# Side-chain requirements of a minibinder against a C-type lysozyme inhibitor domain-containing protein

Target sequence: MMRTAAACLALFALAAPAQAQTSFFLGLPISGDADRKLVRYDCEGAESFDVEYVNAAPNFLAFVPYDGQTYLMATVLSGSGARYAAANLVWWNKGTDAELYDLTQGEDAPPILTCSEHIQTP

Starting binder sequence: GELWLYLYFPPFPPPPNSTTKIKPDEDEDNVIVTVTDTDDYTGESETYTAVVDKETGETTWYDEDGNEVEFEDDELPVEVYLAN

The target was a C-type lysozyme inhibitor domain-containing protein from Alphaproteobacteria, possibly a single domain of it, and the binder was an 84-residue miniprotein. Binding was never measured; all structures and outcomes described here were computed predictions.

The site consisted largely of target strands with which the binder paired through backbone hydrogen bonds. In the first binder strand, L3, L5 and L7 bonded to target I30, L28 and L26, respectively, while the side chains of that strand met a mostly hydrophobic surface that included target F25, P29, I30, V54 and F63. In the second binder strand, N17, S18, T20 and I22 ran along target L38, R36 and A34, and binder K23 formed a salt bridge with target D33. Each variant was made by substitution in the best binder available at that point, termed the current lead.

## 1. P14→M

The predicted verdict on P14→M was improved binding. In the loop between the first two binder strands, proline had only grazed target R36 and L38, whereas the longer, flexible methionine settled against L38. Binder L7, F9 and I22 also gained contact with target L28, T70 and R36, respectively, so the benefit may have combined local hydrophobic packing with a closer fit of both strands. The variant became the current lead.

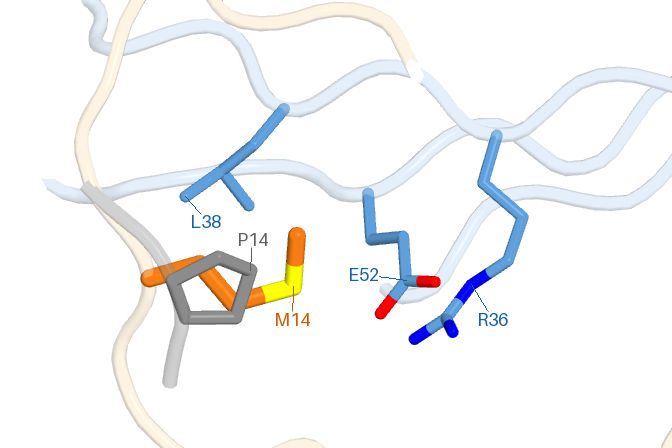
P14→M, with the old side chain in gray, the new one in orange, and target R36, L38 and E52 in blue. Throughout, dashed lines are the polar contacts of just the one model drawn; the text follows the consensus of the predictions, so the two can differ.

## 2. T38→E

The net result of T38→E was that predicted binding was essentially unaffected. Neither threonine nor glutamate at this position in the third binder strand made lasting contact with the target, which probably left the added charge with little to act on. The substitution was not kept.

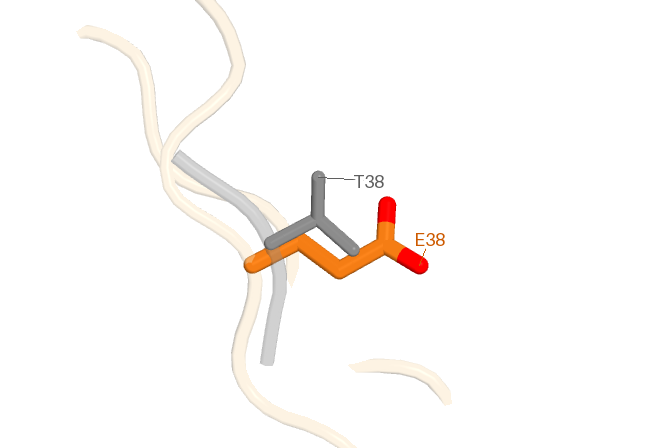
T38→E, with no target residue near enough to be drawn.

## 3. P16→E

Computed binding by the P16→E variant resembled that of the current lead. The loop proline had rested against target R40, and glutamate preserved that contact while adding a salt bridge. It also brought a negative charge close to target D50, so attraction and repulsion may have roughly canceled. Proline was retained.

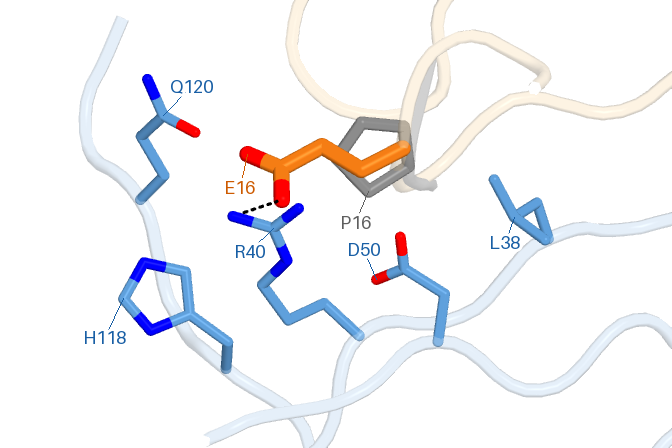
P16→E among target L38, R40, D50, H118 and Q120.

## 4. P24→Y

The substitution modeled here was P24→Y, and it appeared to impair binding severely. Proline, in the second binder strand, had lain against target G32. Tyrosine covered target S31 as well and made a backbone hydrogen bond to target D33. Elsewhere, binder M14 reached target D50, but binder I22 parted from target R36. The added local contacts did not explain the decline, although loss of the backbone restraint imposed by proline might have contributed. The variant was discarded.

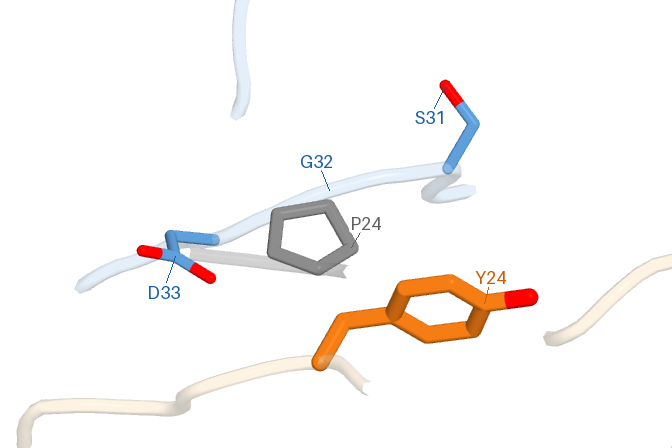
P24→Y beside target S31, G32 and D33.

## 5. L3→G

For L3→G, the computed verdict was reduced binding. Leucine in the first binder strand had engaged target I30 through both backbone hydrogen bonding and packing, whereas glycine held no stable contact. The binder moved: its L5 now bonded to target I30 instead of L28, and its W4 left target G27 and L28. Glycine offers no hydrophobic side chain and favors strands poorly, either of which could have loosened the pairing. Leucine was kept.

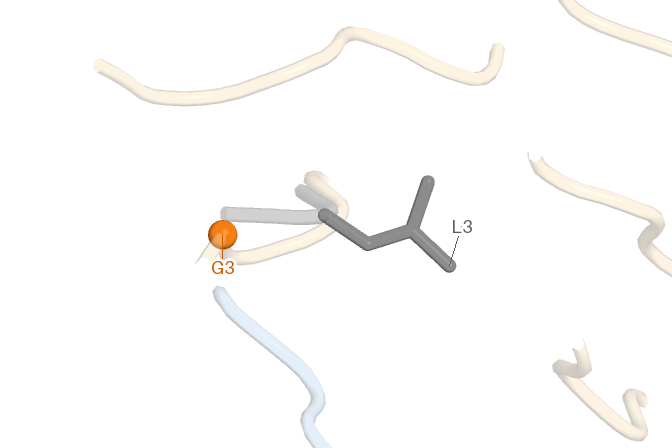
L3→G, with the old binder overlaid on the new pose and no target residue close enough to be drawn.

## 6. P24→A

On balance, P24→A gave poorer predicted binding. Unlike proline, alanine has a backbone NH, and a backbone hydrogen bond with target G32 replaced the earlier packing there. However, binder L5 lost contact with target I30, as did binder I22 with target R36. Since both a small and a large replacement had fared worse, the proline ring itself probably mattered. The lead was unchanged.

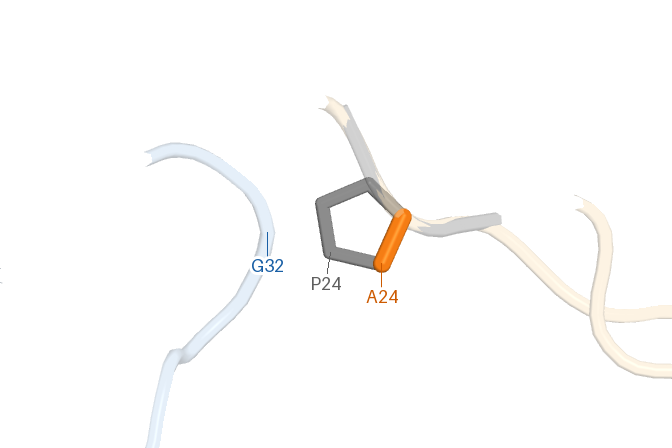
P24→A near target G32, with the old binder overlaid on the new pose.

## 7. Y6→S

Predicted binding by the Y6→S variant surpassed that of the current lead. Tyrosine in the first binder strand had touched target F25 and G27, and serine retained only F25. At the same time, Y81 in the sixth binder strand came to lie against target F25. One interpretation is that the smaller side chain made room for another aromatic ring to approach. The substitution was carried forward alongside M14.

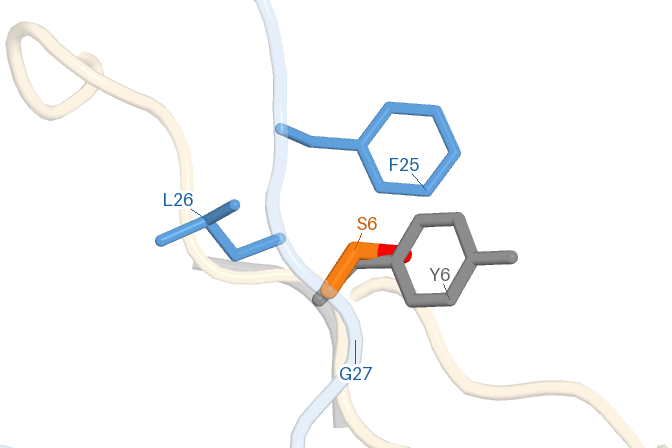
Y6→S beside target F25, L26 and G27.

## 8. Y48→I, E70→Q and P77→A

Modeled together, Y48→I, E70→Q and P77→A appeared to impair binding. Binder position 48, in the fourth strand, went from no lasting contact to a marginal one with target M2, and loop position 70 remained out of contact. At binder loop position 77, a faint contact with target R36 became a backbone hydrogen bond. The binder repositioned, separating its L5 from target I30 and its S6 and Y81 from target F25. This lost packing may explain the decline, but no single substitution could be blamed, and none was kept.

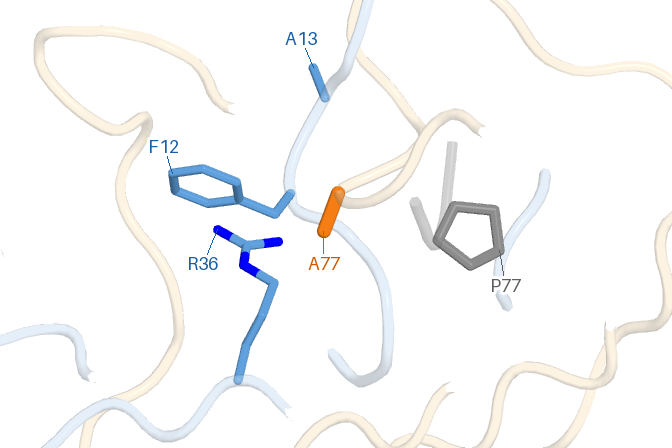
P77→A with target F12, A13 and R36, the old binder being overlaid on the new pose.

## 9. P13→G, S18→T and I22→F

The verdict on P13→G, S18→T and I22→F in combination was improved predicted binding. Binder loop position 13 made no stable contact before or after, and threonine at position 18 preserved the second strand's backbone bond to target L38. Phenylalanine kept the backbone bond and packing that isoleucine had made with target A34, and also spread across target D35 and R36.

In the adjusted pose, binder F9, P11 and T20 gained contact with target E52, L38 and R36, respectively, while binder L7 left target L28 and F63 and binder F9 left target L72. An aromatic ring can lie well against the aliphatic parts of charged side chains, making binder F22 a plausible contributor, but its effect was not isolated. All three substitutions entered the current lead.

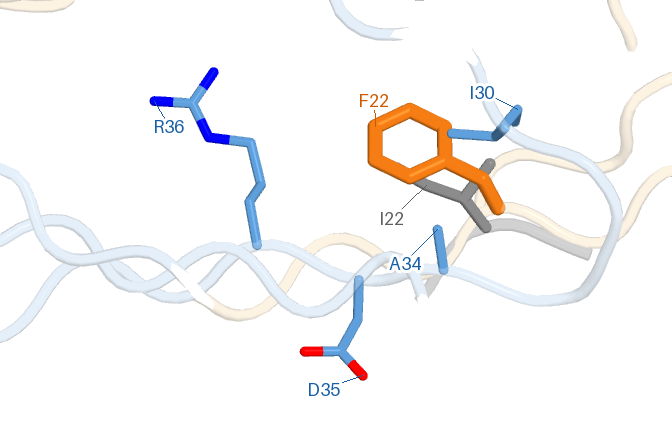
I22→F with target I30, A34, D35 and R36.

## 10. F9→W

Overall, F9→W left predicted binding about the same. Phenylalanine in the first binder strand had bonded to the backbone of target F24 and nestled among target E52, F63, P65 and T70. Tryptophan maintained these interactions, adding packing against target F24 and a hydrogen bond to target T70. The patch seemed to accommodate a larger ring without rewarding it, and phenylalanine was retained.

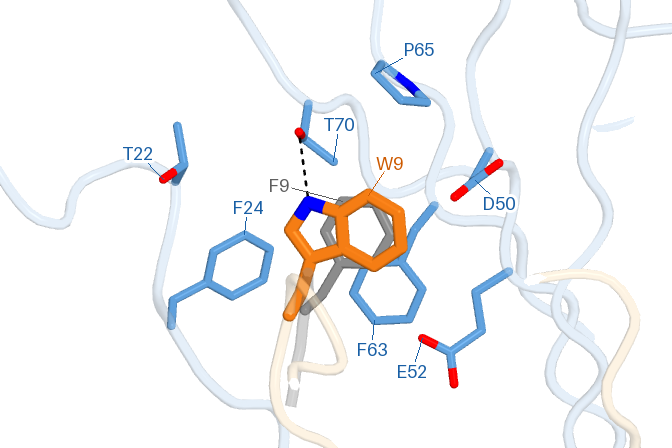
F9→W among target F24, E52, F63, P65 and T70.

## 11. Y81→L

Modeled binding by the Y81→L variant trailed that of the current lead. In this lead the tyrosine only brushed target G27, and leucine made no persistent contact, although binder L7 regained target L28. These small changes did not account for the result. The ring may have supported the binder's own structure near the interface, and it was kept.

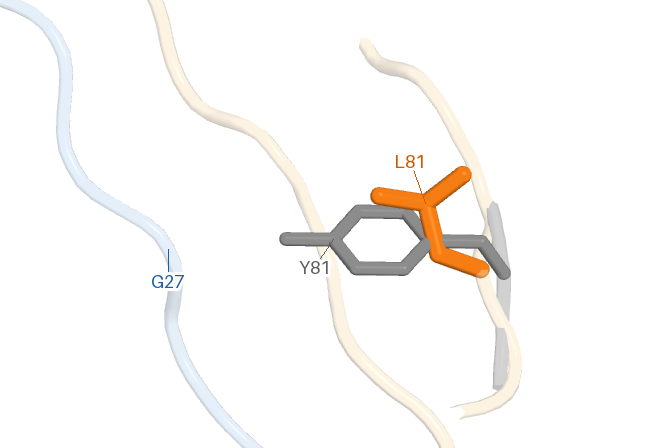
Y81→L near target G27.

## 12. L3→M, L7→I and F22→M

This model combined L3→M, L7→I and F22→M, which appeared to impair binding greatly. All three positions kept their backbone hydrogen bonds. Binder M3 still lay against target I30, and binder I7 touched target L28 and F63 in addition to V54. Binder M22 held target A34 and D35 but no longer reached R36. As the pose changed, binder T20 also lost its packing against target R36, and binder F9 withdrew from target E52. Reduced coverage of the arginine was a possible cause, though the individual effects could not be separated. The variant was rejected.

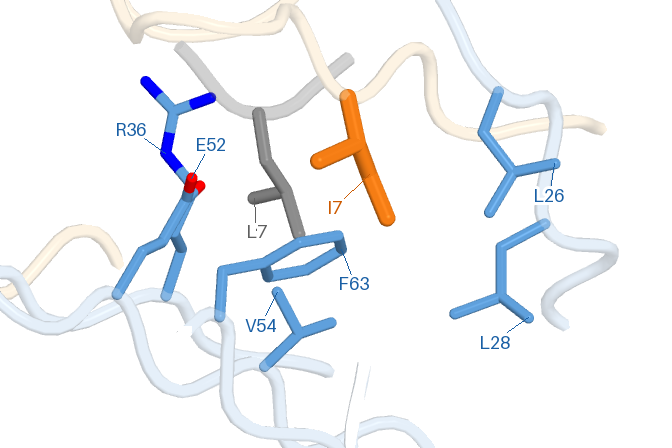
L7→I with target L26, L28, R36, E52, V54 and F63.

## 13. F9→L

The computed verdict on F9→L was reduced binding. Leucine kept the backbone bond to target F24 and rested against target F24 and F63, but the contacts with target E52, P65 and T70 disappeared and the binder shifted. Given that tryptophan had been tolerated, hydrophobicity alone seemed insufficient, and a broad ring was probably needed to span this patch. Phenylalanine remained in the lead.

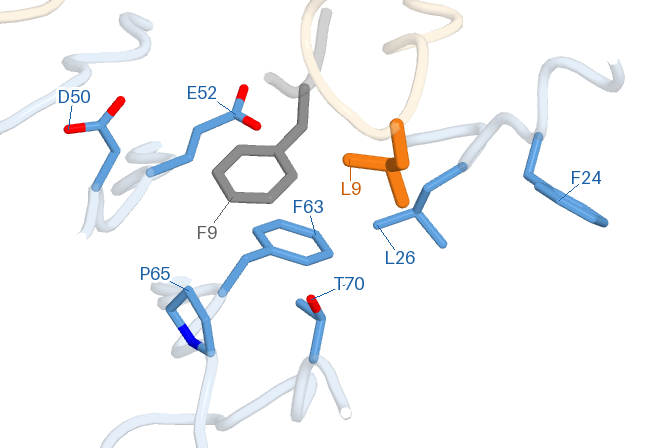
F9→L among target F24, E52, F63, P65 and T70.

## 14. W4→Q

The net result of W4→Q was far poorer predicted binding. Tryptophan in the first binder strand had covered target G27, L28 and P29, whereas glutamine missed P29. The binder settled differently, with its L7 gaining target F63, its F9 losing target E52 and T70, and its P11 losing target L38. An indole stacks well on proline and on the exposed backbone at glycine, so it may have anchored the strand in a way that a flexible polar side chain could not. Tryptophan was retained.

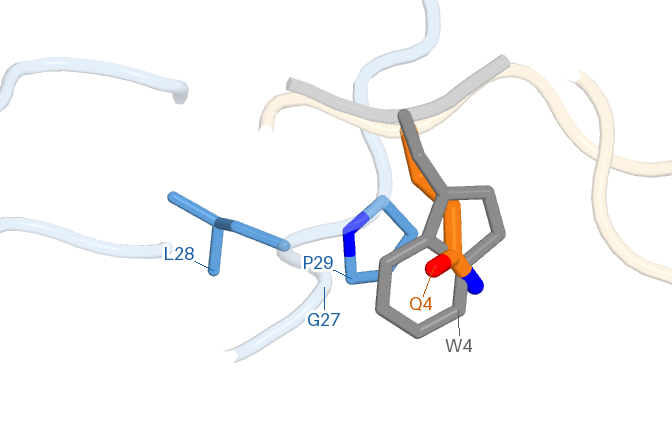
W4→Q beside target G27, L28 and P29.

## 15. N17→W

Binding by the N17→W variant was predicted to fall short of that of the current lead. Both residues paired the second binder strand with target L38, but only asparagine also hydrogen-bonded to the backbone of target R40. Tryptophan instead leaned on target V39 and E117, and binder Y41 lost its bond to the backbone of target H118. The added bulk apparently did not compensate for the disturbed polar contacts, and the substitution was dropped.

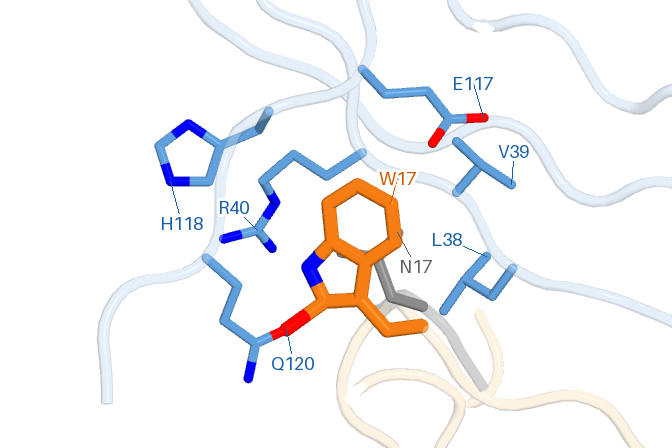
N17→W with target L38, V39, R40, E117, H118 and Q120.

## 16. K21→L, F22→Y and P24→E

When K21→L, F22→Y and P24→E were modeled jointly, they appeared to weaken binding. Binder K21 had only skimmed target A34 and D35, but its leucine replacement took over the backbone bond and packing with A34 from position 22. Binder Y22 moved to target D33, and binder E24 lacked the contact proline had made with target G32.

The rearranged complex gained some contacts, including binder F12 with target R36 and binder P15 with target L38, but lost others, including the backbone bond between binder T18 and target L38. This pattern suggested that the second strand had slipped out of register, without identifying the substitution responsible. None was adopted.

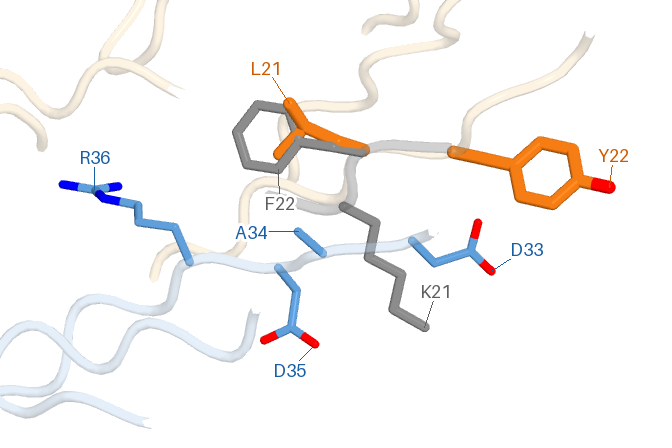
F22→Y and K21→L alongside target D33, A34, D35 and R36.

## 17. L7→M

For L7→M, the predicted verdict was essentially unchanged binding. Methionine reproduced both the backbone bond to target L26 and the packing against target V54, consistent with a first-strand position that accepted either of these similarly sized hydrophobic residues. Leucine stayed in place.

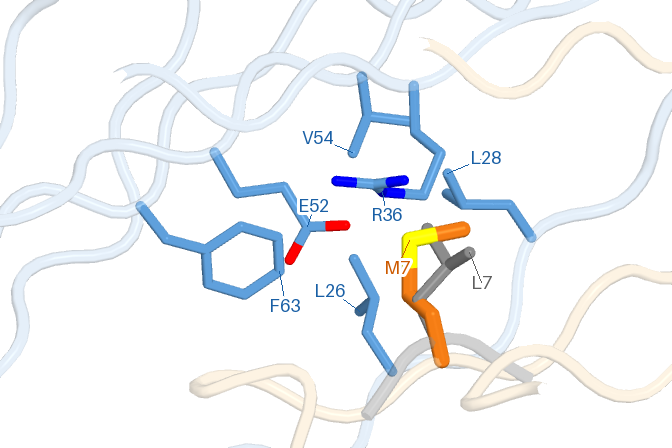
L7→M with target L26, L28, R36, E52, V54 and F63.

## 18. Y41→F

On balance, computed binding was little affected by Y41→F. The loop tyrosine had hydrogen-bonded to the backbone of target H118 and lain against target I119 and Q120. Phenylalanine, lacking the hydroxyl, kept only the contact with target Q120. The hydrogen bond therefore seemed to contribute little, perhaps because water could replace it. The lead was not altered.

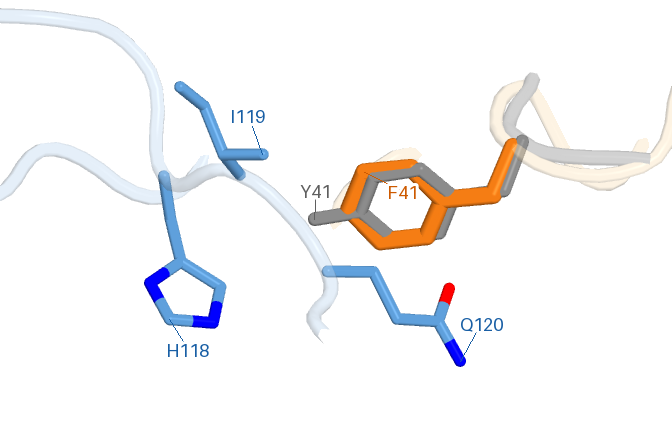
Y41→F beside target H118, I119 and Q120.

## 19. F9→Y, F12→Y and P16→L

Predicted binding by the variant carrying F9→Y, F12→Y and P16→L trailed that of the current lead. Binder Y9 preserved the phenylalanine contacts and added packing against target D50 and a hydrogen bond to its backbone. In the binder loop, position 12 remained without stable contact, while L16 touched target L38 as well as R40.

Gains elsewhere included a salt bridge between binder D40 and target K37. However, binder T18 and Y41 lost their hydrogen bonds to target L38 and H118, and binder F22 left target D35. Disturbance of the second strand may have outweighed the gains, although it could not be traced to one substitution. The variant was set aside.

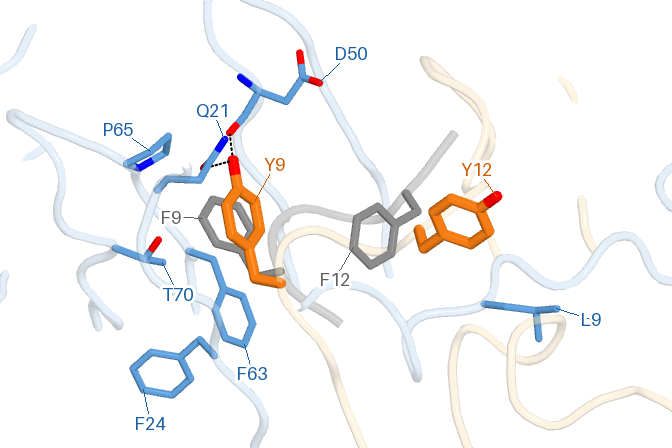
F9→Y and F12→Y with target L9, Q21, F24, D50, F63, P65 and T70.

## The final design and the preferences of the target

The best design carried P13→G, P14→M, S18→T, I22→F and Y6→S. It was predicted to bind far better than the starting design, and its interface was modeled with confidence.

Final binder sequence: GELWLSLYFPPFGMPPNTTTKFKPDEDEDNVIVTVTDTDDYTGESETYTAVVDKETGETTWYDEDGNEVEFEDDELPVEVYLAN

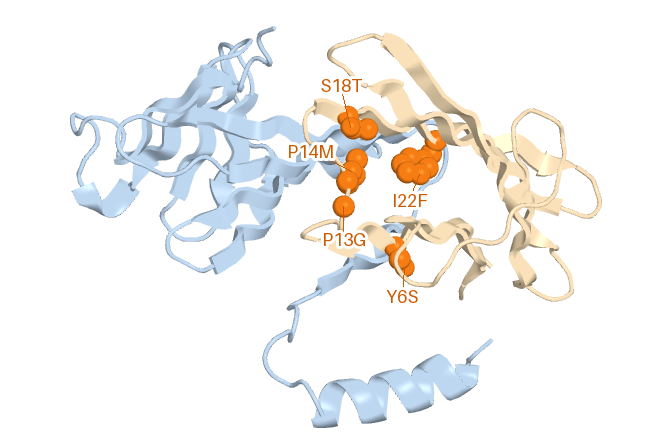
The whole final complex, with the target in pale blue, the binder in pale orange, and side chains that differ from the start as orange spheres.

The predictions favored a binder with one strand paired along target F24 to I30 and another along target A34 to L38. On the first, they favored binder L3 against target I30, binder W4 over target G27 to P29, and phenylalanine or tryptophan at binder position 9 across target E52, F63, P65 and T70. Binder position 7 accepted leucine or methionine against target V54. Serine was preferred to tyrosine at binder position 6, and tyrosine to leucine at binder position 81.

In the binder's connecting loop and second strand, the predictions favored methionine at position 14 near target R36 and L38, asparagine at 17 for the backbone of target R40, and proline at 24 against target G32. Binder F22, spanning target A34 to R36, was favored as part of a set with binder G13 and T18.

The changes to avoid, according to the models, were glycine at binder position 3, glutamine at 4, leucine at 9, tryptophan at 17, replacement of binder P24, and combinations that uncovered target R36 or disturbed the strand pairing. An added salt bridge or hydrogen bond did not reliably improve predicted binding, and preserving the register and packing of both strands appeared to matter more.